The binder covers a mostly helical surface of YqeK, the symmetrical bis(5'-nucleosyl)-tetraphosphatase of Haploplasma modicum. This surface combines nonpolar side chains from the N-terminal helices with a later stretch bearing tyrosines and basic residues. The binder is a 63-residue miniprotein of three helices. All structures and binding effects here are computed, and none is measured.

Target sequence: MKKIYKDVLNKLAKYPERLLHVITVARISESLAIIHKVDSNKAFLAGLMHDYAKYNENLFYEKYISNEDLLKYSNEQHLYHAISAANYFKMNYKIQDDLYDAIKNHVYGKIAMNPILKILFISDSIYLNGKNNSRYLYKLATKDLDLAVVETIKSNERYLAKKNMQLAKKQIDTLNYYEELLNGKIKTNT

Starting binder sequence: MTKKEKDKKIKRLKKVGDKQDFDPPFTDDDDGFIDKIFDSSVEIVVKVIKNGNYDVLLEFLDI

Backbone model:
């Protein structure tokens, strides 16, 4: 475990803004994990690790992304840092499957997210929305992680709409999944 | 990294931490925990830059 922390922090030491980003996301993730009784050390580690490959050269992506996945995601190269980082850590540190899945899928989320991925996805958005919007999303996440997933994706949708852009299919499928899940919770609790 | 480069990066990081351009949401009664996380995270990274190694960061994160 300490070897992973040293690797990540050495990698990001030359990128202070990215180091700030991952430390902040890691601490938010740890807090949400404690509140929701999820493995808080793993949630913290996911936060530190998720942007490991953010400024990597194409050689890192070619080494740690399969040719099949390079082709599959050829029009979504903004996903390469997530996929390559997940594979790097799996190969070099044999990380557990939930942590692997969290790093790999943190950009868009996915349907039926494991708790580590769910927390990381929300926490990354809390950071990106700045302090004032972060207060709202964090408060929501302390009460209900699934509601926070929905609000995260809807916030992304509003941001993209201002740029005349739309959610990717994976984001739409994820939004629909969690909205249906929340409707089931409401009906069950009444 | 030179002193001038360190000082420039520290000033940029403090600006990121301030985030004064964001409009407030409708939150009105939280304990300020998220604000404390943002502010203390800036302090941690500033100390890393000043000390020139990340071992200080491991100590602050209690790892």
């Amino acid at each position: 475990m300490k070897k992973i922390y040293k690797d990540v922090l050495n990698k990001l030491a030359k990128y202070p803004e990215r180091l700030l980003h991952v430390i902040t996301v890691a601490r938010i993730s740890e807090s949400l994990a404690i509140i929701h009784k999820v493995d808080s050390n793993k949630a913290f580690l996911a936060g530190l690790m998720h942007d490991y490959a953010k400024y990597n050269e194409n050689l890192f992506y070619e080494k740690y992304i399969s040719n099949e996945d390079l082709l599959k995601y050829s029009n979504e190269q903004h996903l390469y840092h997530a996929i390559s980082a997940a594979n790097y850590f799996k190969m070099n540190y044999k990380i557990q499957d939930d942590l692997y899945d969290a790093i790999k899928n943190h950009v868009y989320g996915k349907i039926a997210m494991n708790p580590i991925l769910k927390i990381l996805f929300i926490s990354d958005s809390i950071y990106l929305n700045g302090k004032n919007n972060s207060r709202y999303l964090y408060k929501l996440a302390t009460k209900d992680l699934d509601l926070a997933v929905v609000e995260t994706i809807k916030s992304n949708e509003r941001y993209l709409a201002k740029k005349n852009m739309q959610l990717a299919k994976k984001q739409i499928d994820t939004l629909n999944y969690y909205e249906e899940l929340l409707n089931g919770k409401i009906k069950t609790n009444t | 990294m030179t002193k001038k480069e360190k000082d420039k990066k520290i000033k940029r990081l403090k600006k990121v931490g301030d985030k004064q351009d964001f409009d407030p949401p409708f939150t009105d009664d939280d304990d300020g925990f998220i604000d404390k996380i943002f502010d203390s995270s800036v302090e941690i990274v500033v100390k890393v830059i000043k000390n020139g190694n990340y071992d200080v960061l491991l100590e602050f994160l209690d790892i």

Each step mutates the parent sequence, the best design up to that point, and is judged against it.

Step 1 makes Y54I in the binder's third helix, where tyrosine lies against target K6, L9 and N10 and hydrogen-bonds to N10. The mutant is predicted to bind more avidly than the parent sequence and replaces it. Isoleucine keeps contact with L9 and N10, and binder D35 reaches target K131. The hydrogen bond appears dispensable, and a compact aliphatic group may fit better beside L9.

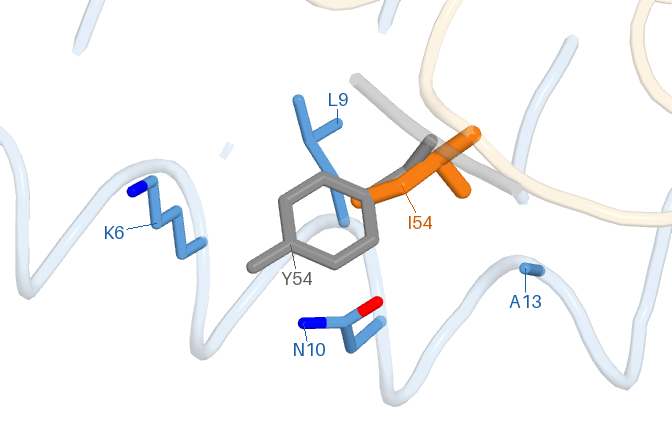
Y54I beside target K6, L9, N10 and A13, with the old side chain gray, the new one orange and target residues blue. The close-ups each come from a single predicted structure, whose polar contacts are dashed; the text counts only contacts that most of the models share.

Step 2 makes F22I in the first helix, where phenylalanine rests on target R158 in the current model. Predicted affinity is about level, and the mutation is not kept. Isoleucine only grazes target N132 and N133, suggesting that the ring contributes little.

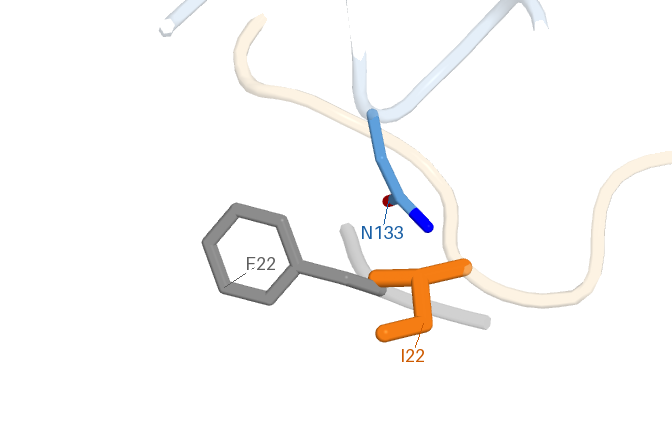
F22I near target N133, with the old binder superposed on the new pose.

Step 3 makes L57M in the third helix, at a leucine set against target L9, L19 and I23. Predicted binding goes down, and leucine stays. Methionine meets the same residues, while binder L58 gains target L9 and binder F60 loses target R27. The flexible, unbranched chain may fill this nonpolar patch less snugly.

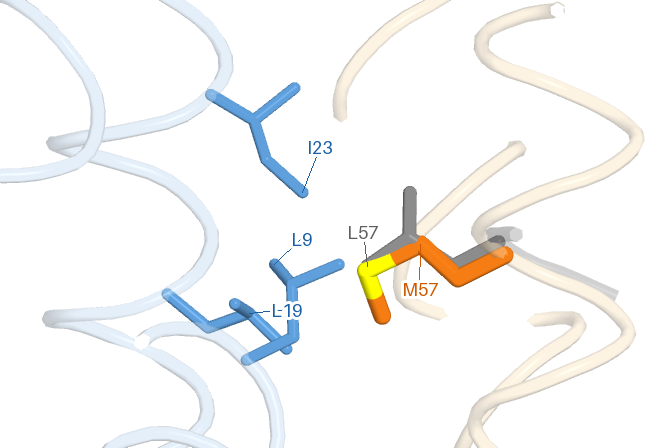
L57M with target L9, L19 and I23.

Step 4 makes P24F+I34E. The loop proline touches target Y136, and the isoleucine, in the second helix, contacts target I28, I126, R135 and Y138. The variant loses predicted affinity and is dropped. F24 reaches target N129, L137, E151 and S155, while E34 forms a salt bridge with R135 but leaves I28 and I126. Placing a charge by these nonpolar residues is a plausible cost, though removing the proline may also matter.

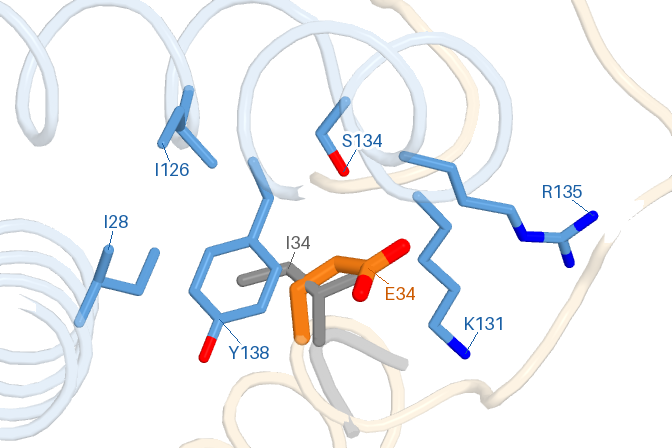
I34E with target I28, I126, K131, S134, R135 and Y138.

Step 5 makes V45A in the second helix, where valine sits on target P16, L19 and L20. The mutant is expected to bind less avidly than the parent sequence and is set aside. Alanine retains only L20, and the binder shifts, with its L57 leaving target L9 and L19. The bulk of valine probably helps seat both helices.

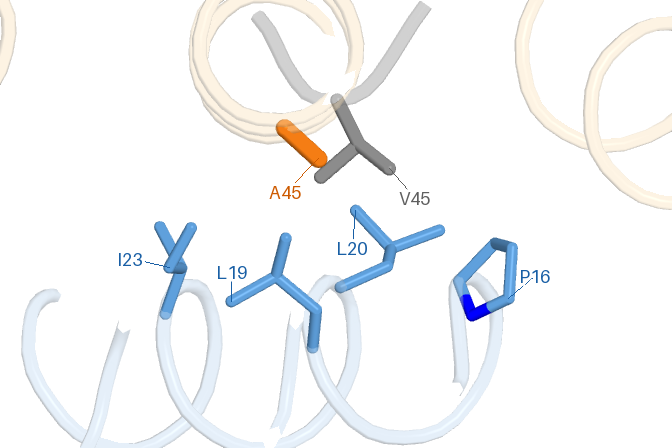
V45A with target P16, L19, L20 and I23.

Step 6 makes D21A+I34Y. D21, in the first helix, forms a salt bridge with target K162, and I34 contacts target I28, I126, R135 and Y138. The result is a predicted affinity gain, and both mutations enter the parent sequence. A21 has no persistent partner, whereas Y34 lies against I28, I126 and S134. Binder F38 gains target L20 and gives up T24 and S134. The ring may suit the nonpolar site, but neither mutation can be credited alone.

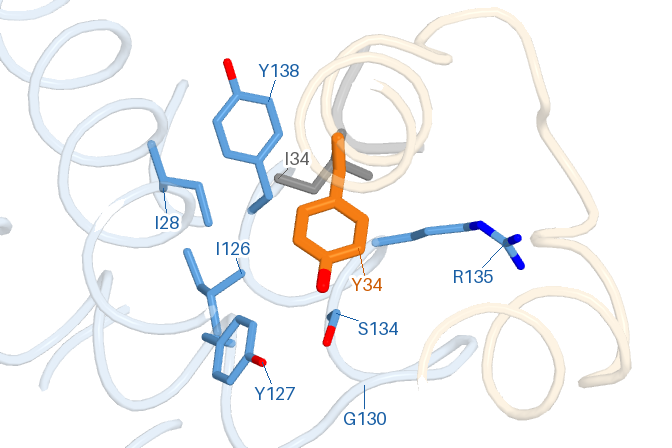
I34Y with target I28, I126, Y127, S134, R135 and Y138.

Step 7 makes R12F+I37N. R12, in the first helix, pairs with target E17. I37, in the second, leans on target R27 and hydrogen-bonds to it through the backbone. Computed binding falls sharply, and the pair is discarded. F12 touches E17 without a salt bridge, and N37 adds hydrogen bonds to R27 and the target's T24 backbone. These bonds apparently fail to offset the lost charge pair, the lost nonpolar surface, or both.

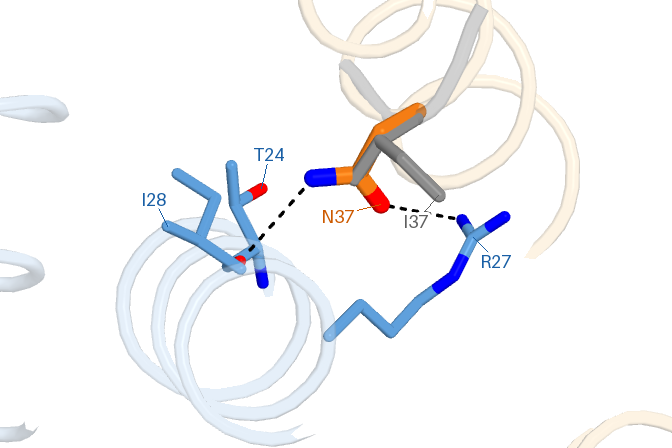
I37N with target T24, R27 and I28.

Step 8 makes D31S+S40P. The loop aspartate has no lasting target contact, while S40, in the second helix, hydrogen-bonds to target R27. The variant is predicted to lose much of its affinity and is not retained. It cannot be placed reliably on the target, so its contacts are unknown. Proline lacks both a hydroxyl and a backbone NH and could distort the helix, although D31S may contribute.

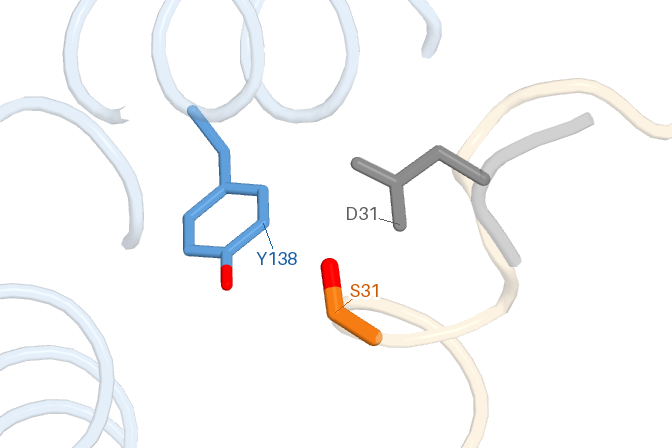
D31S near target Y138, with the variant superposed on the earlier design's pose.

Step 9 makes L13F+L61H. L13, in the first helix, contacts target P16, E17 and L20, and L61, in the third, meets target F44. The mutant is expected to bind far less avidly, so the parent sequence stands. Again the modelled placement is too uncertain to assign contacts. Phenylalanine might crowd its site, or histidine might be too polar beside F44.

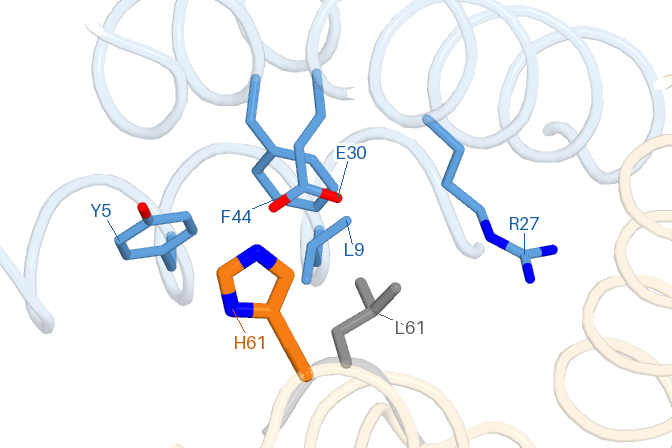
L61H near target Y5, L9, R27, E30 and F44, with the variant superposed on the earlier design's pose.

Step 10 makes Y34L+S41T, both in the second helix. Y34 contacts target I28, I126 and S134, and S41 hydrogen-bonds to target R27. The prediction is near parity, and neither mutation is kept. L34 covers the same residues plus R135 and Y138, while T41 preserves the hydrogen bond and adds target L20 and I23. Both seem to conserve the relevant chemistry, and the extra contacts bring no evident benefit.

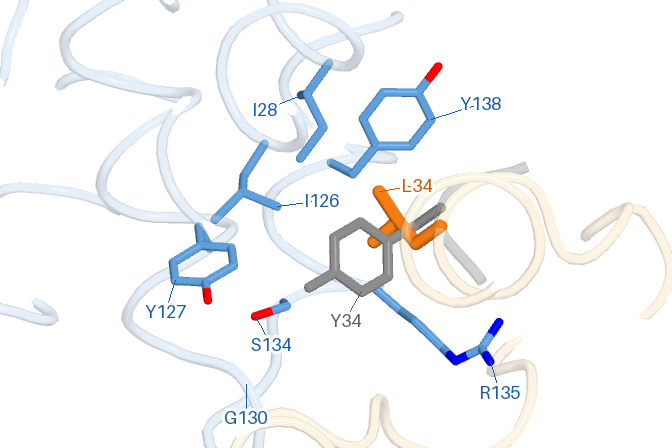
Y34L with target I28, I126, Y127, S134, R135 and Y138.

Step 11 makes F26I+L58Y. The loop phenylalanine rests on target R135, and L58, in the third helix, only brushes target K6 and L9. Predicted binding stays roughly put, as does the parent sequence. I26 makes glancing contact with target N132, and Y58 with K6. Neither original side chain appears essential.

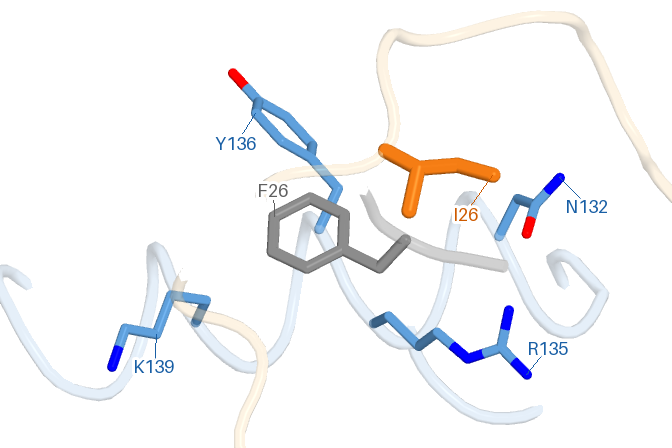
F26I with target N132, R135, Y136 and K139.

Step 12 makes V16M+S40N. V16, in the first helix, touches target L20, and S40 hydrogen-bonds to target R27. The variant suffers a large loss of predicted affinity and is dropped. M16 contacts target E17 instead of L20, and N40 scarcely reaches R27. Poorer coverage of L20 or the missing hydrogen bond could each be responsible.

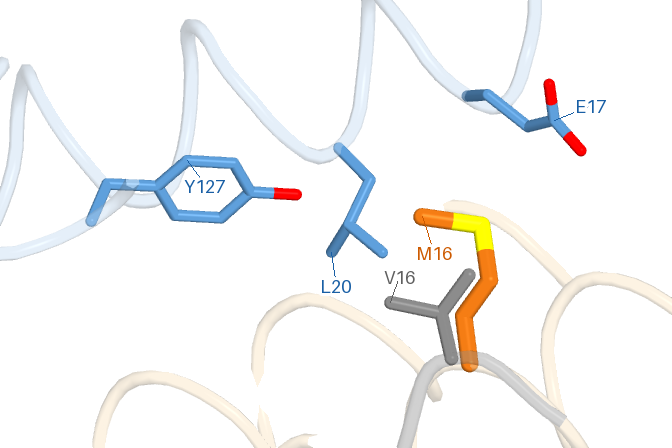
V16M with target E17, L20 and Y127.

Step 13 makes I63Q at the binder's C-terminus, where isoleucine lies against target Y5. The mutant is predicted to bind less avidly than the parent sequence, which is retained. Glutamine finds no stable partner, and new contacts from binder K9, I54 and L58 do not compensate. Even this terminal residue seems to supply useful nonpolar contact.

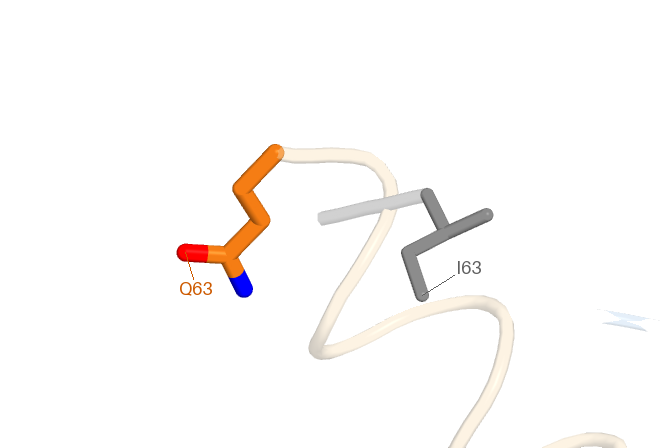
I63Q, with the old binder superposed on the new pose and no target residue near enough to draw.

Step 14 makes F26T+F33H. F26 rests on target R135, and F33, in the second helix, contacts target S31 and Y138. Predicted affinity is essentially unchanged, and the pair is not adopted. T26 has no consistent contact, while H33 stays against Y138 and hydrogen-bonds to it. A polar ring may therefore be adequate beside this tyrosine.

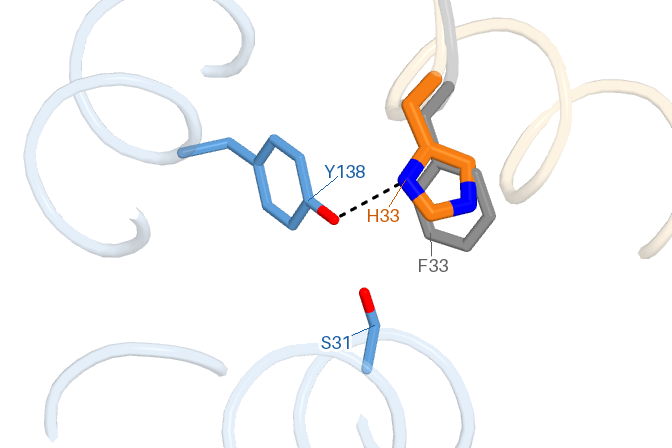
F33H with target S31 and Y138.

Step 15 makes F26V+S40E, replacing the residues that touch target R135 and hydrogen-bond to target R27, respectively. Computed binding holds about steady, and the parent sequence is unchanged. V26 does not engage the target, but E40 forms a salt bridge with R27. Unlike asparagine in step 12, glutamate maintains a polar link to the arginine, which may explain its tolerance.

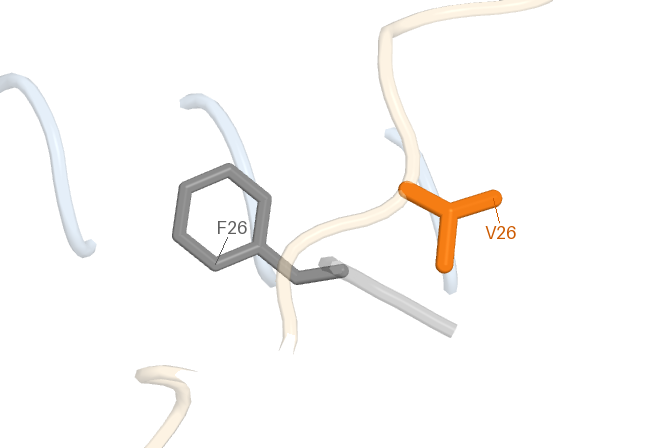
F26V, with the old binder superposed on the new pose and no target residue near enough to draw.

Step 16 makes F26L+D39L. F26 contacts target R135, while D39, in the second helix, has no regular partner in the parent model. The variant gains greatly in predicted affinity and becomes the parent sequence. L26 lies against target N132 and hydrogen-bonds to it through the backbone, binder Q20 bonds to the backbone of target K131, and L39 makes no sustained contact. Leucine at 26 may let the loop settle in a way that the β-branched isoleucine, threonine and valine do not. D39L could instead stabilize the helix or reduce its negative charge, and the two effects cannot be separated.

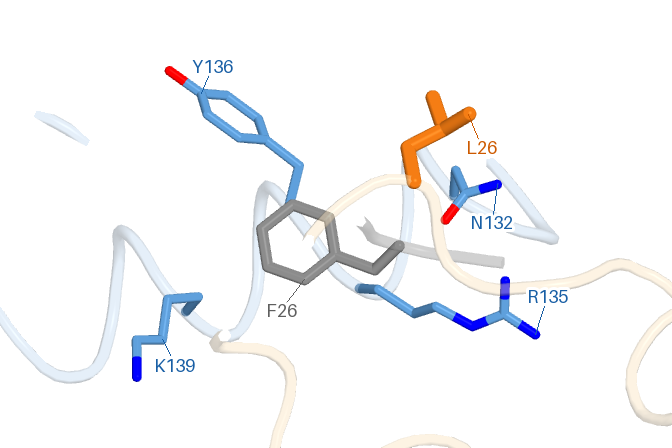
F26L with target N132, R135, Y136 and K139.

Step 17 makes I37L+S41L. Both second-helix residues hydrogen-bond to target R27, I37 through its backbone, and I37 also rests against it. The mutant is expected to bind far less avidly and is discarded. L37 still touches R27 and L41 meets target I23 and T24, but both hydrogen bonds disappear. Binder Q20 and D23 also lose polar links to target K131, N132 and R135. Leucine at 41 lacks the hydroxyl shared by serine and threonine and may push the helix away, though I37L may share the cost.

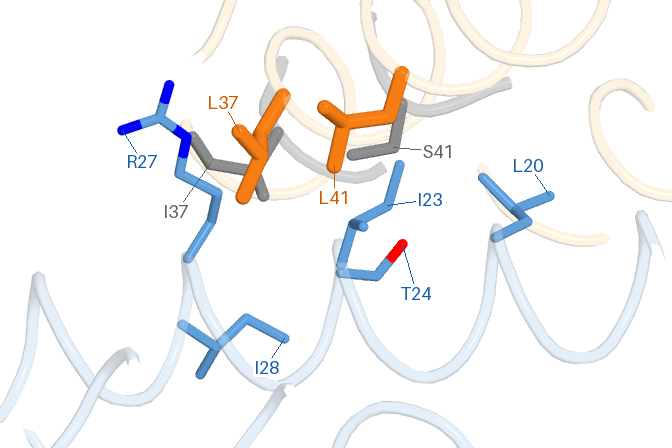
S41L and I37L with target L20, I23, T24, R27 and I28.

The best design overall is that of step 16, carrying D21A+F26L+I34Y+D39L+Y54I. It is predicted to bind far better than the starting binder, with a confidently modelled interface.

Final binder sequence: MTKKEKDKKIKRLKKVGDKQAFDPPLTDDDDGFYDKIFLSSVEIVVKVIKNGNIDVLLEFLDI

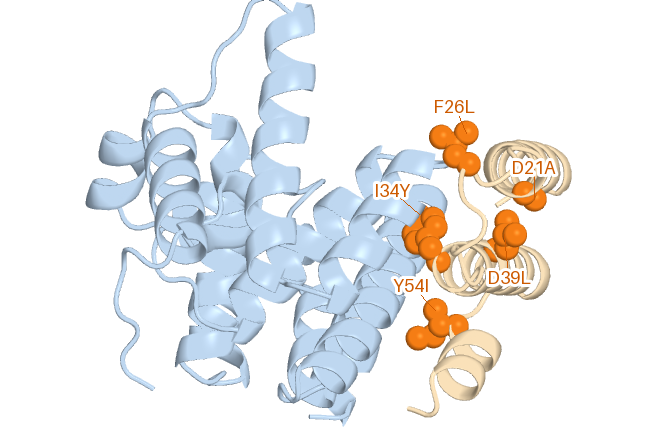
The final complex, with the target pale blue, the binder pale orange and side chains that differ from the start as orange spheres.

The predictions favor aliphatic side chains along the target's N-terminal helices. Single mutations give the clearest evidence, supporting binder I54 on target L9 and N10, V45 on P16, L19 and L20, L57 on L9, L19 and I23, and I63 on Y5. Alanine at 45, methionine at 57 and glutamine at 63 are each disfavored.

Paired mutations give more tentative guidance. Binder position 34 appears to need a sizeable uncharged residue, such as tyrosine or leucine, against target I28 and I126, and position 33 accepts phenylalanine or histidine beside target Y138. Target R27 seems best served by isoleucine at 37, serine or glutamate at 40, and serine or threonine at 41. Binder R12, opposite target E17, is best retained, as are L13, V16 and L61. Leucines at 26 and 39 are favored together, with the binder's loop hydrogen-bonded to target N132 and R135. The models argue against proline in the second helix, glutamate at 34, and gaining new contacts at the expense of nonpolar packing or the hydrogen bonds to target R27.